User: The target is a PadR family transcriptional regulator from a Candidatus Bathyarchaeota archaeon, possibly a single domain: MKKFHNVGVMDGLVRFSVLREIREKFCRSFLDLIIALTLLRSGPITGYRMLTLIYKNFGILVAPSVLYPMLHSMEEKKLIKREKIGKRSGAFYLTDDGRSWVIERLNALTRVLADLERKSRV

The starting design is an 80-residue minibinder: DKFLESLQAYIQLVEKKLAEKPDDDKELHLEDLKKLYEKAKAGKATDEEVLDQLIAGALYGMDDPELGEAWKAWLKAANN

Where do they meet?

Advisor: Binder helix 2 lies against the target's Y48, Y68, R88 and S89. Helix 3 covers target helix residues such as L51, T52 and Y55 and the stretch from L61 to S65, and joins helix 4 at the target's N-terminal loop. All structures and outcomes here are model predictions, with no binding measurements behind them.

User: The binder's M62, in helix 3, rests against target L61 and A63. Does M62K push predicted affinity up or down?

Advisor: Down, sharply. The mutant has no reliable docking arrangement. Lysine probably brings an unwelcome charge to a nonpolar patch.

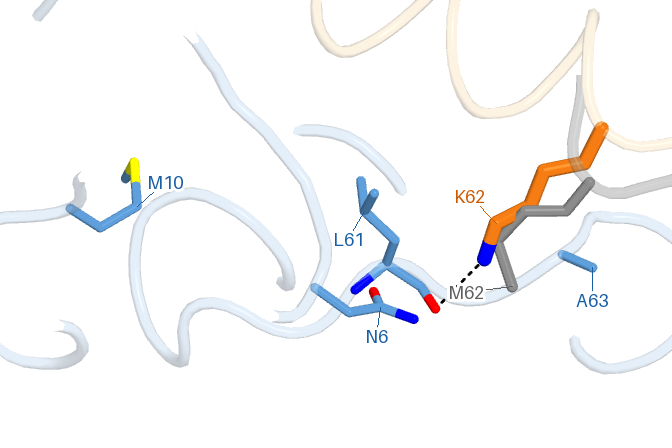
M62K beside target M10, L61 and A63, with the old side chain gray, the new one orange and target residues blue. Throughout, dashed lines are the polar contacts of just the one model drawn; the description keeps to bonds found in a majority of the models.

User: Binder E27, in helix 2, only grazes target R88. Is E27D predicted to outperform the working design, still the starting sequence?

Advisor: No, it underperforms badly, and the model cannot place it with confidence. So faint a contact does not explain so large a loss.

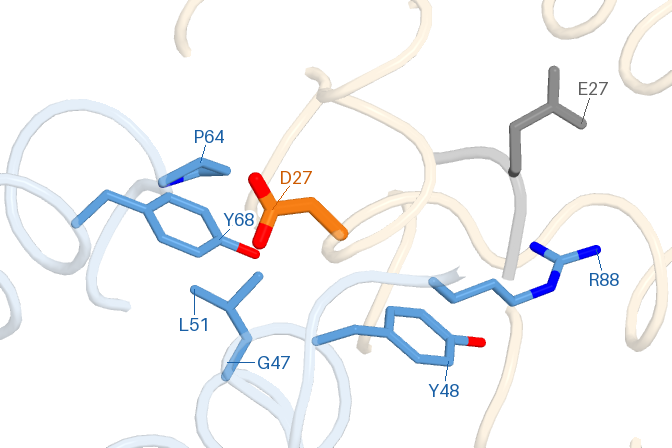
E27D laid onto the earlier design's pose, near target Y48, Y68 and R88.

User: Binder D25, also in helix 2, nestles against target Y48 and Y68, hydrogen bonding to Y68 and the Y48 backbone. After D25S, how well does it bind?

Advisor: Probably less well, and its position on the target becomes uncertain. Serine is shorter and uncharged, so it likely cannot replace a carboxylate that accepts both bonds.

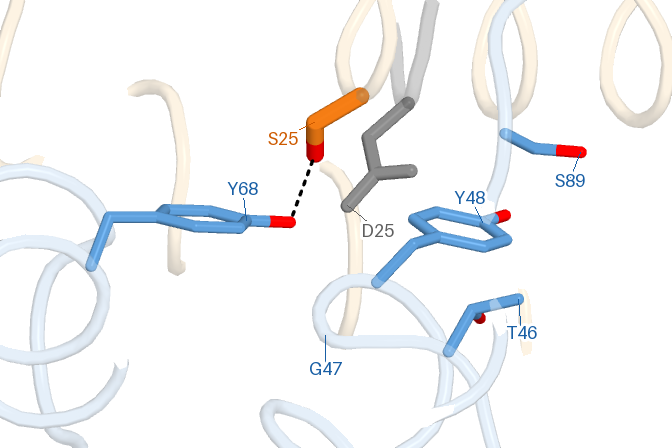
D25S with target G47, Y48, Y68 and S89.

User: Binder D52, in helix 3, forms a salt bridge with target K56, and A78, in helix 4, touches target F4. Can D52E with A78D be regarded as beneficial?

Advisor: No, the pair is predicted to be very detrimental, leaving no dependable complex. A longer acid may misalign the bridge, or a charge may sit poorly against phenylalanine. Either mutation could be responsible.

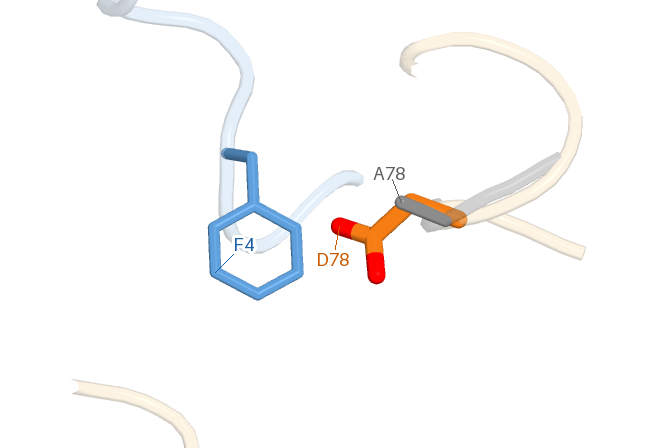
A78D laid onto the earlier design's pose, beside target F4.

User: Binder L28, in helix 2, leans on target T46 and Y48. Which way does L28H move affinity?

Advisor: Far down in the prediction, with no settled binding mode. A polar ring presumably covers this surface less well than leucine.

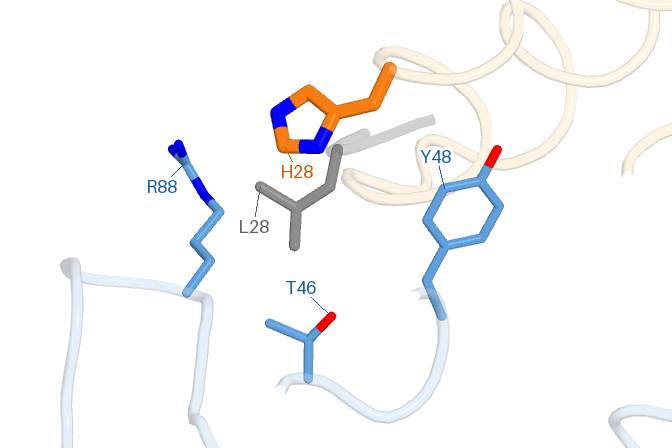
L28H with target T46, Y48 and R88.

User: Binder A58, in helix 3, just brushes target V7. Does A58I beat the working design?

Advisor: No, it is predicted to fall far short, and its docking is unreliable. There may be too little room for a branched side chain.

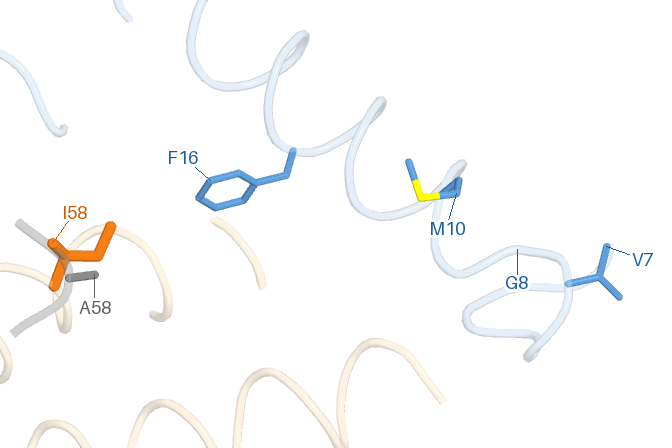
A58I near target V7, G8, M10 and F16.

User: Binder D47, in helix 3, contacts target K3 and F4, with a salt bridge to K3. How well does D47M bind?

Advisor: Probably better, so this mutant becomes the working design. M47 itself makes no lasting contact. The binder's L51 and L54 leave target F4, its W71 leaves target V7, and its L75 gains target M10. Removing the bridge may let the target's N-terminal segment settle differently.

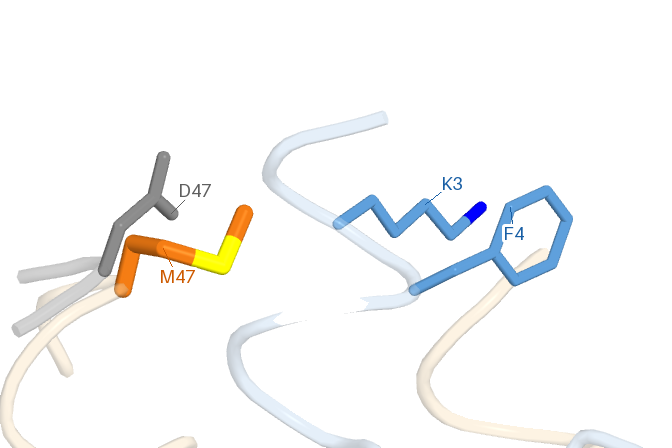
D47M with target K3 and F4.

User: Binder L75, in helix 4, now touches target M10. Is L75I beneficial?

Advisor: No, it is predicted to be inconsequential and is not kept. I75 has no persistent target contact, while binder E48 gains a salt bridge to target K56. The M10 contact may be dispensable, or the bridge may compensate.

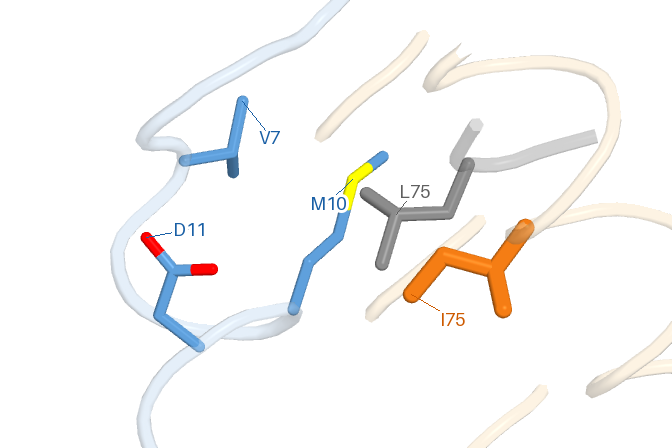
L75I near target V7, M10 and D11.

User: Binder D24, in helix 2, touches target R88 and S89. Binder L59, in helix 3, sits among target L51, T52, L61 and V62. Do D24K and L59M together raise or lower affinity?

Advisor: They lower it in the model. K24 scarcely reaches R88, and M59 keeps L51 and L61 but trades T52 and V62 for Y55. Repulsion between lysine and arginine is plausible, but the two effects cannot be separated.

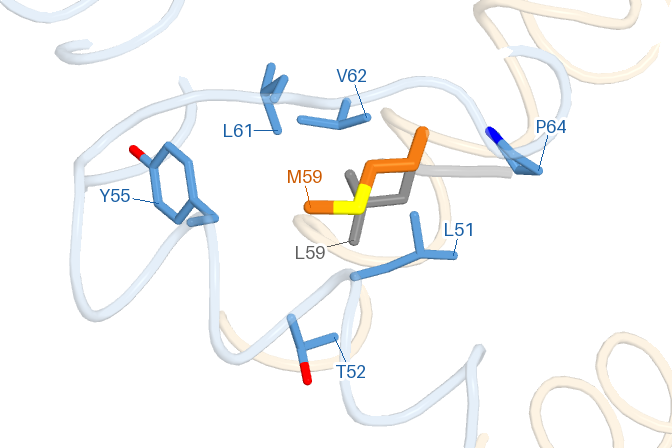
L59M among target L51, T52, Y55, L61 and V62.

User: Binder A56, in helix 3, lightly touches target Y48 and T52, and L75 still meets target M10. Does A56K with L75Q outperform the working design?

Advisor: No, predicted binding is much weaker, with no trustworthy placement. Lysine would add positive charge near target R49, and glutamine removes a hydrophobic side chain. Either might do the damage.

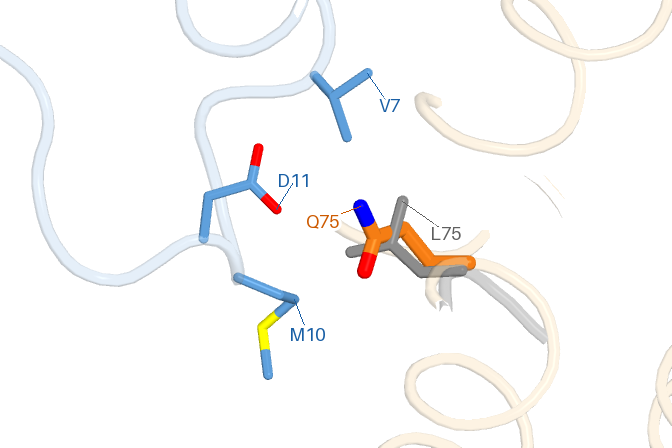
L75Q laid onto the earlier design's pose, near target V7, M10 and D11.

User: Back at binder L59, surrounded by target L51, T52, L61 and V62, how well does L59Y bind?

Advisor: Probably far less well. No convincing complex emerges, which suggests the ring is too bulky for this pocket.

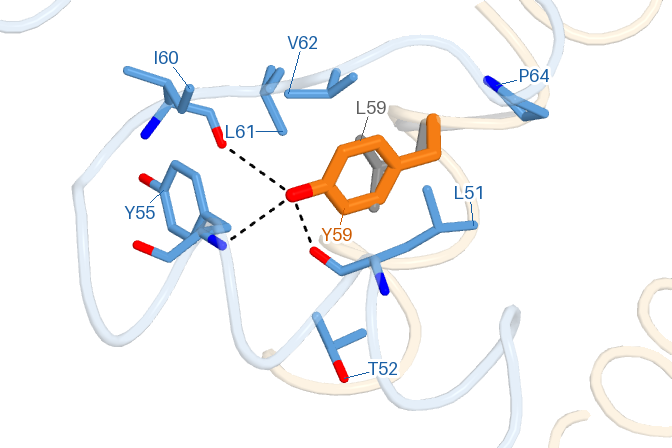
L59Y among target L51, T52, Y55, L61 and V62.

User: Binder D63, at the end of helix 3, hydrogen bonds to both the side chain and backbone of target S65. Does D63A help engagement?

Advisor: No, it is predicted to hurt greatly, and the docking becomes uncertain. Alanine's side chain can make neither bond, so an anchor is probably lost.

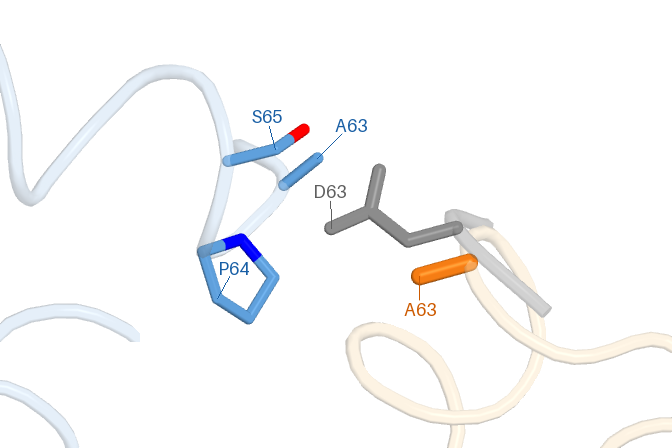
D63A with target A63, P64 and S65.

User: Binder D25 now hydrogen bonds to target S89 as well as Y68 and the Y48 backbone, and L59 still fills its nonpolar pocket. Do D25Y and L59V send affinity up or down?

Advisor: Steeply down, by prediction, without a well-defined complex. Losing the aspartate is a likely cause, given D25S, but valine's share is unknown.

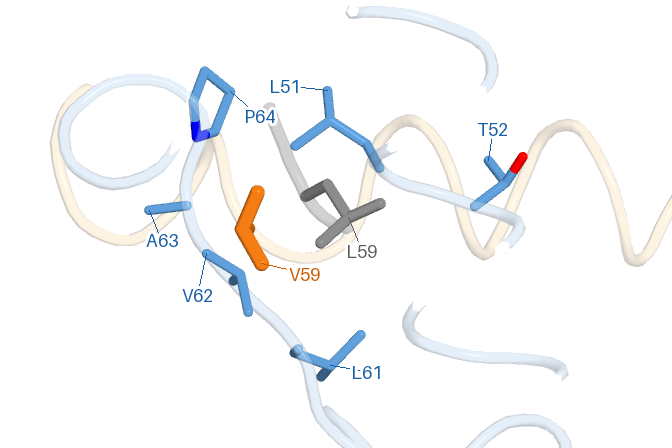
L59V laid onto the earlier design's pose, among target L51, T52, L61 and V62.

User: Does D63Y, replacing the binder aspartate that grips target S65, improve on the working design?

Advisor: No, it does far worse in the model, which finds no firm placement. With both alanine and tyrosine losing, the site appears to need a compact hydrogen bond acceptor.

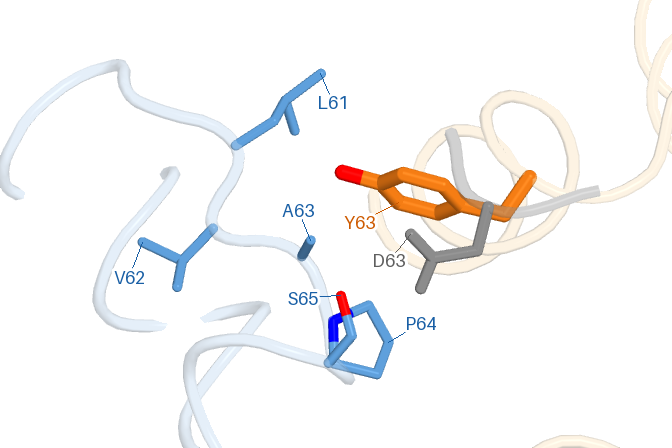
D63Y near target L61, A63, P64 and S65.

User: The binder's own L51, in helix 3, lies against target V7. How well does L51E bind?

Advisor: Probably better, and this mutant is the new working design. E51 holds no consistent target contact at this stage, so the contacts leave the gain unexplained.

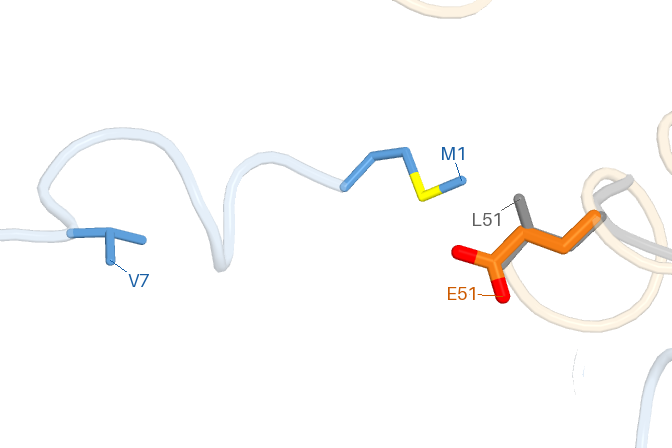
The binder's L51E near target M1 and V7.

User: Binder A56 now rests on target Y48. Is A56Y beneficial?

Advisor: No, the predicted effect is negligible, so alanine stays. Y56 touches target Y48 and T52, hydrogen bonding to T52 and the Y48 backbone. Binder F3 also gains target M1, and N79 bonds to the target's V7 backbone. However, binder Q53 and Y60 lose target Y48, and L59 loses target T52. The gains and losses seem to cancel.

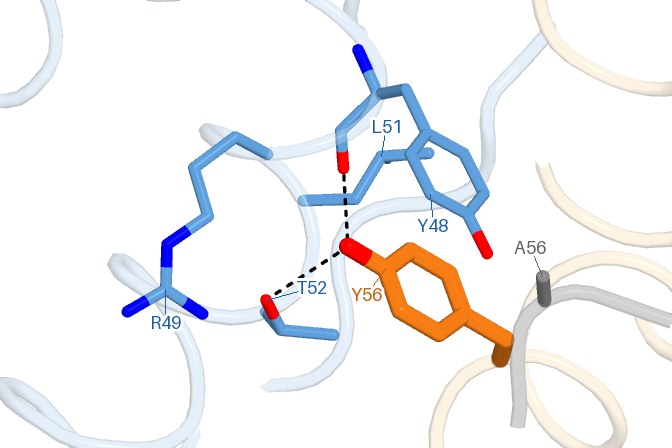
A56Y with target Y48, R49, L51 and T52.

User: Binder L28 still lies across target T46 and Y48. Does L28Q push affinity up or down?

Advisor: Down, the model suggests. Q28 keeps Y48 but loses T46, and binder D25 no longer sits snugly against target Y68. As with histidine, a polar side chain seems a poor substitute for leucine here.

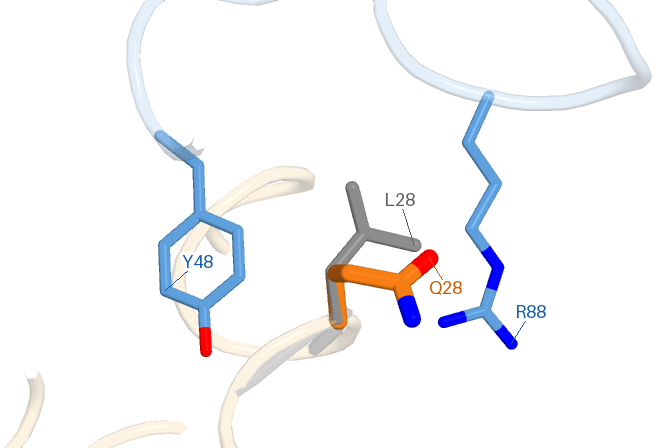
L28Q near target Y48 and R88, with the old binder laid onto the new pose.

User: Binder K26, in helix 2, has no regular target contact, while L59 touches target L51, T52, L61 and V62. Does K26L with L59A outperform the working design?

Advisor: Yes, it is predicted to, and both mutations are kept. L26 stays off the target, and A59 retains only target L51. Binder D52 gains a salt bridge to target R49 and a contact with T52, while binder Y60 shifts from target Y48 to L51. A smaller residue may let helix 3 reseat, which would fit the loss with L59Y, but neither mutation is tested alone.

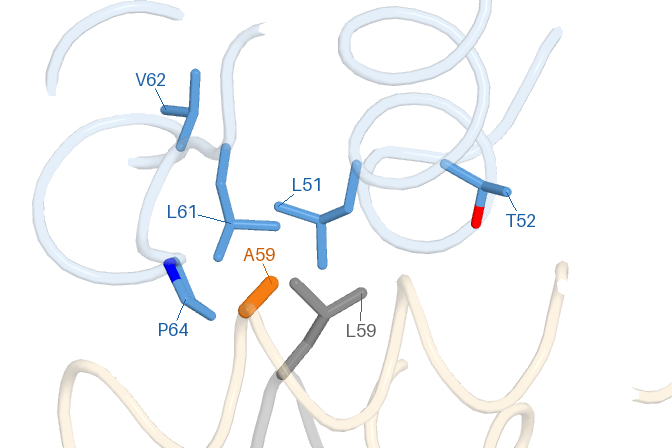
L59A among target L51, T52, L61, V62 and P64.

User: Which design is best overall?

Advisor: That mutant, carrying K26L, D47M, L51E and L59A. It has a confidently modelled interface and is predicted to bind far better than the start: DKFLESLQAYIQLVEKKLAEKPDDDLELHLEDLKKLYEKAKAGKATMEEVEDQLIAGAAYGMDDPELGEAWKAWLKAANN

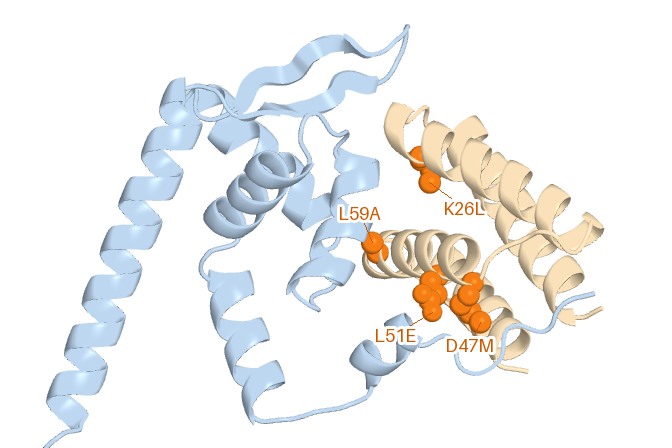
The final complex, with the target pale blue, the binder pale orange and side chains that differ from the start as orange spheres.

User: What does this target want from a binder?

Advisor: The predictions favor aspartate at binder positions 25 and 63, one bonding to target Y48, Y68 and S89, the other to S65. They favor nonpolar side chains at L28, over target T46 and Y48, and at M62, against target L61 and A63. In the final model, binder D32 and Q53 also hydrogen bond to target Y48, and I55 lies against target V9, T52, Y55 and K56. Acids meet the target's basic residues: binder E31 pairs with R88, E48 with K56, and D52 with R49 and K56.

Near the target's N-terminus, the predictions prefer binder M47 and E51, with E51 ultimately touching target V7 and V9 and bonding to the G8 backbone. They favor alanine at binder position 58 and, at least alongside L26, at 59. They argue against bulk at those two positions, polar or charged replacements at 28 and 62, shortening E27, and giving up either anchoring aspartate.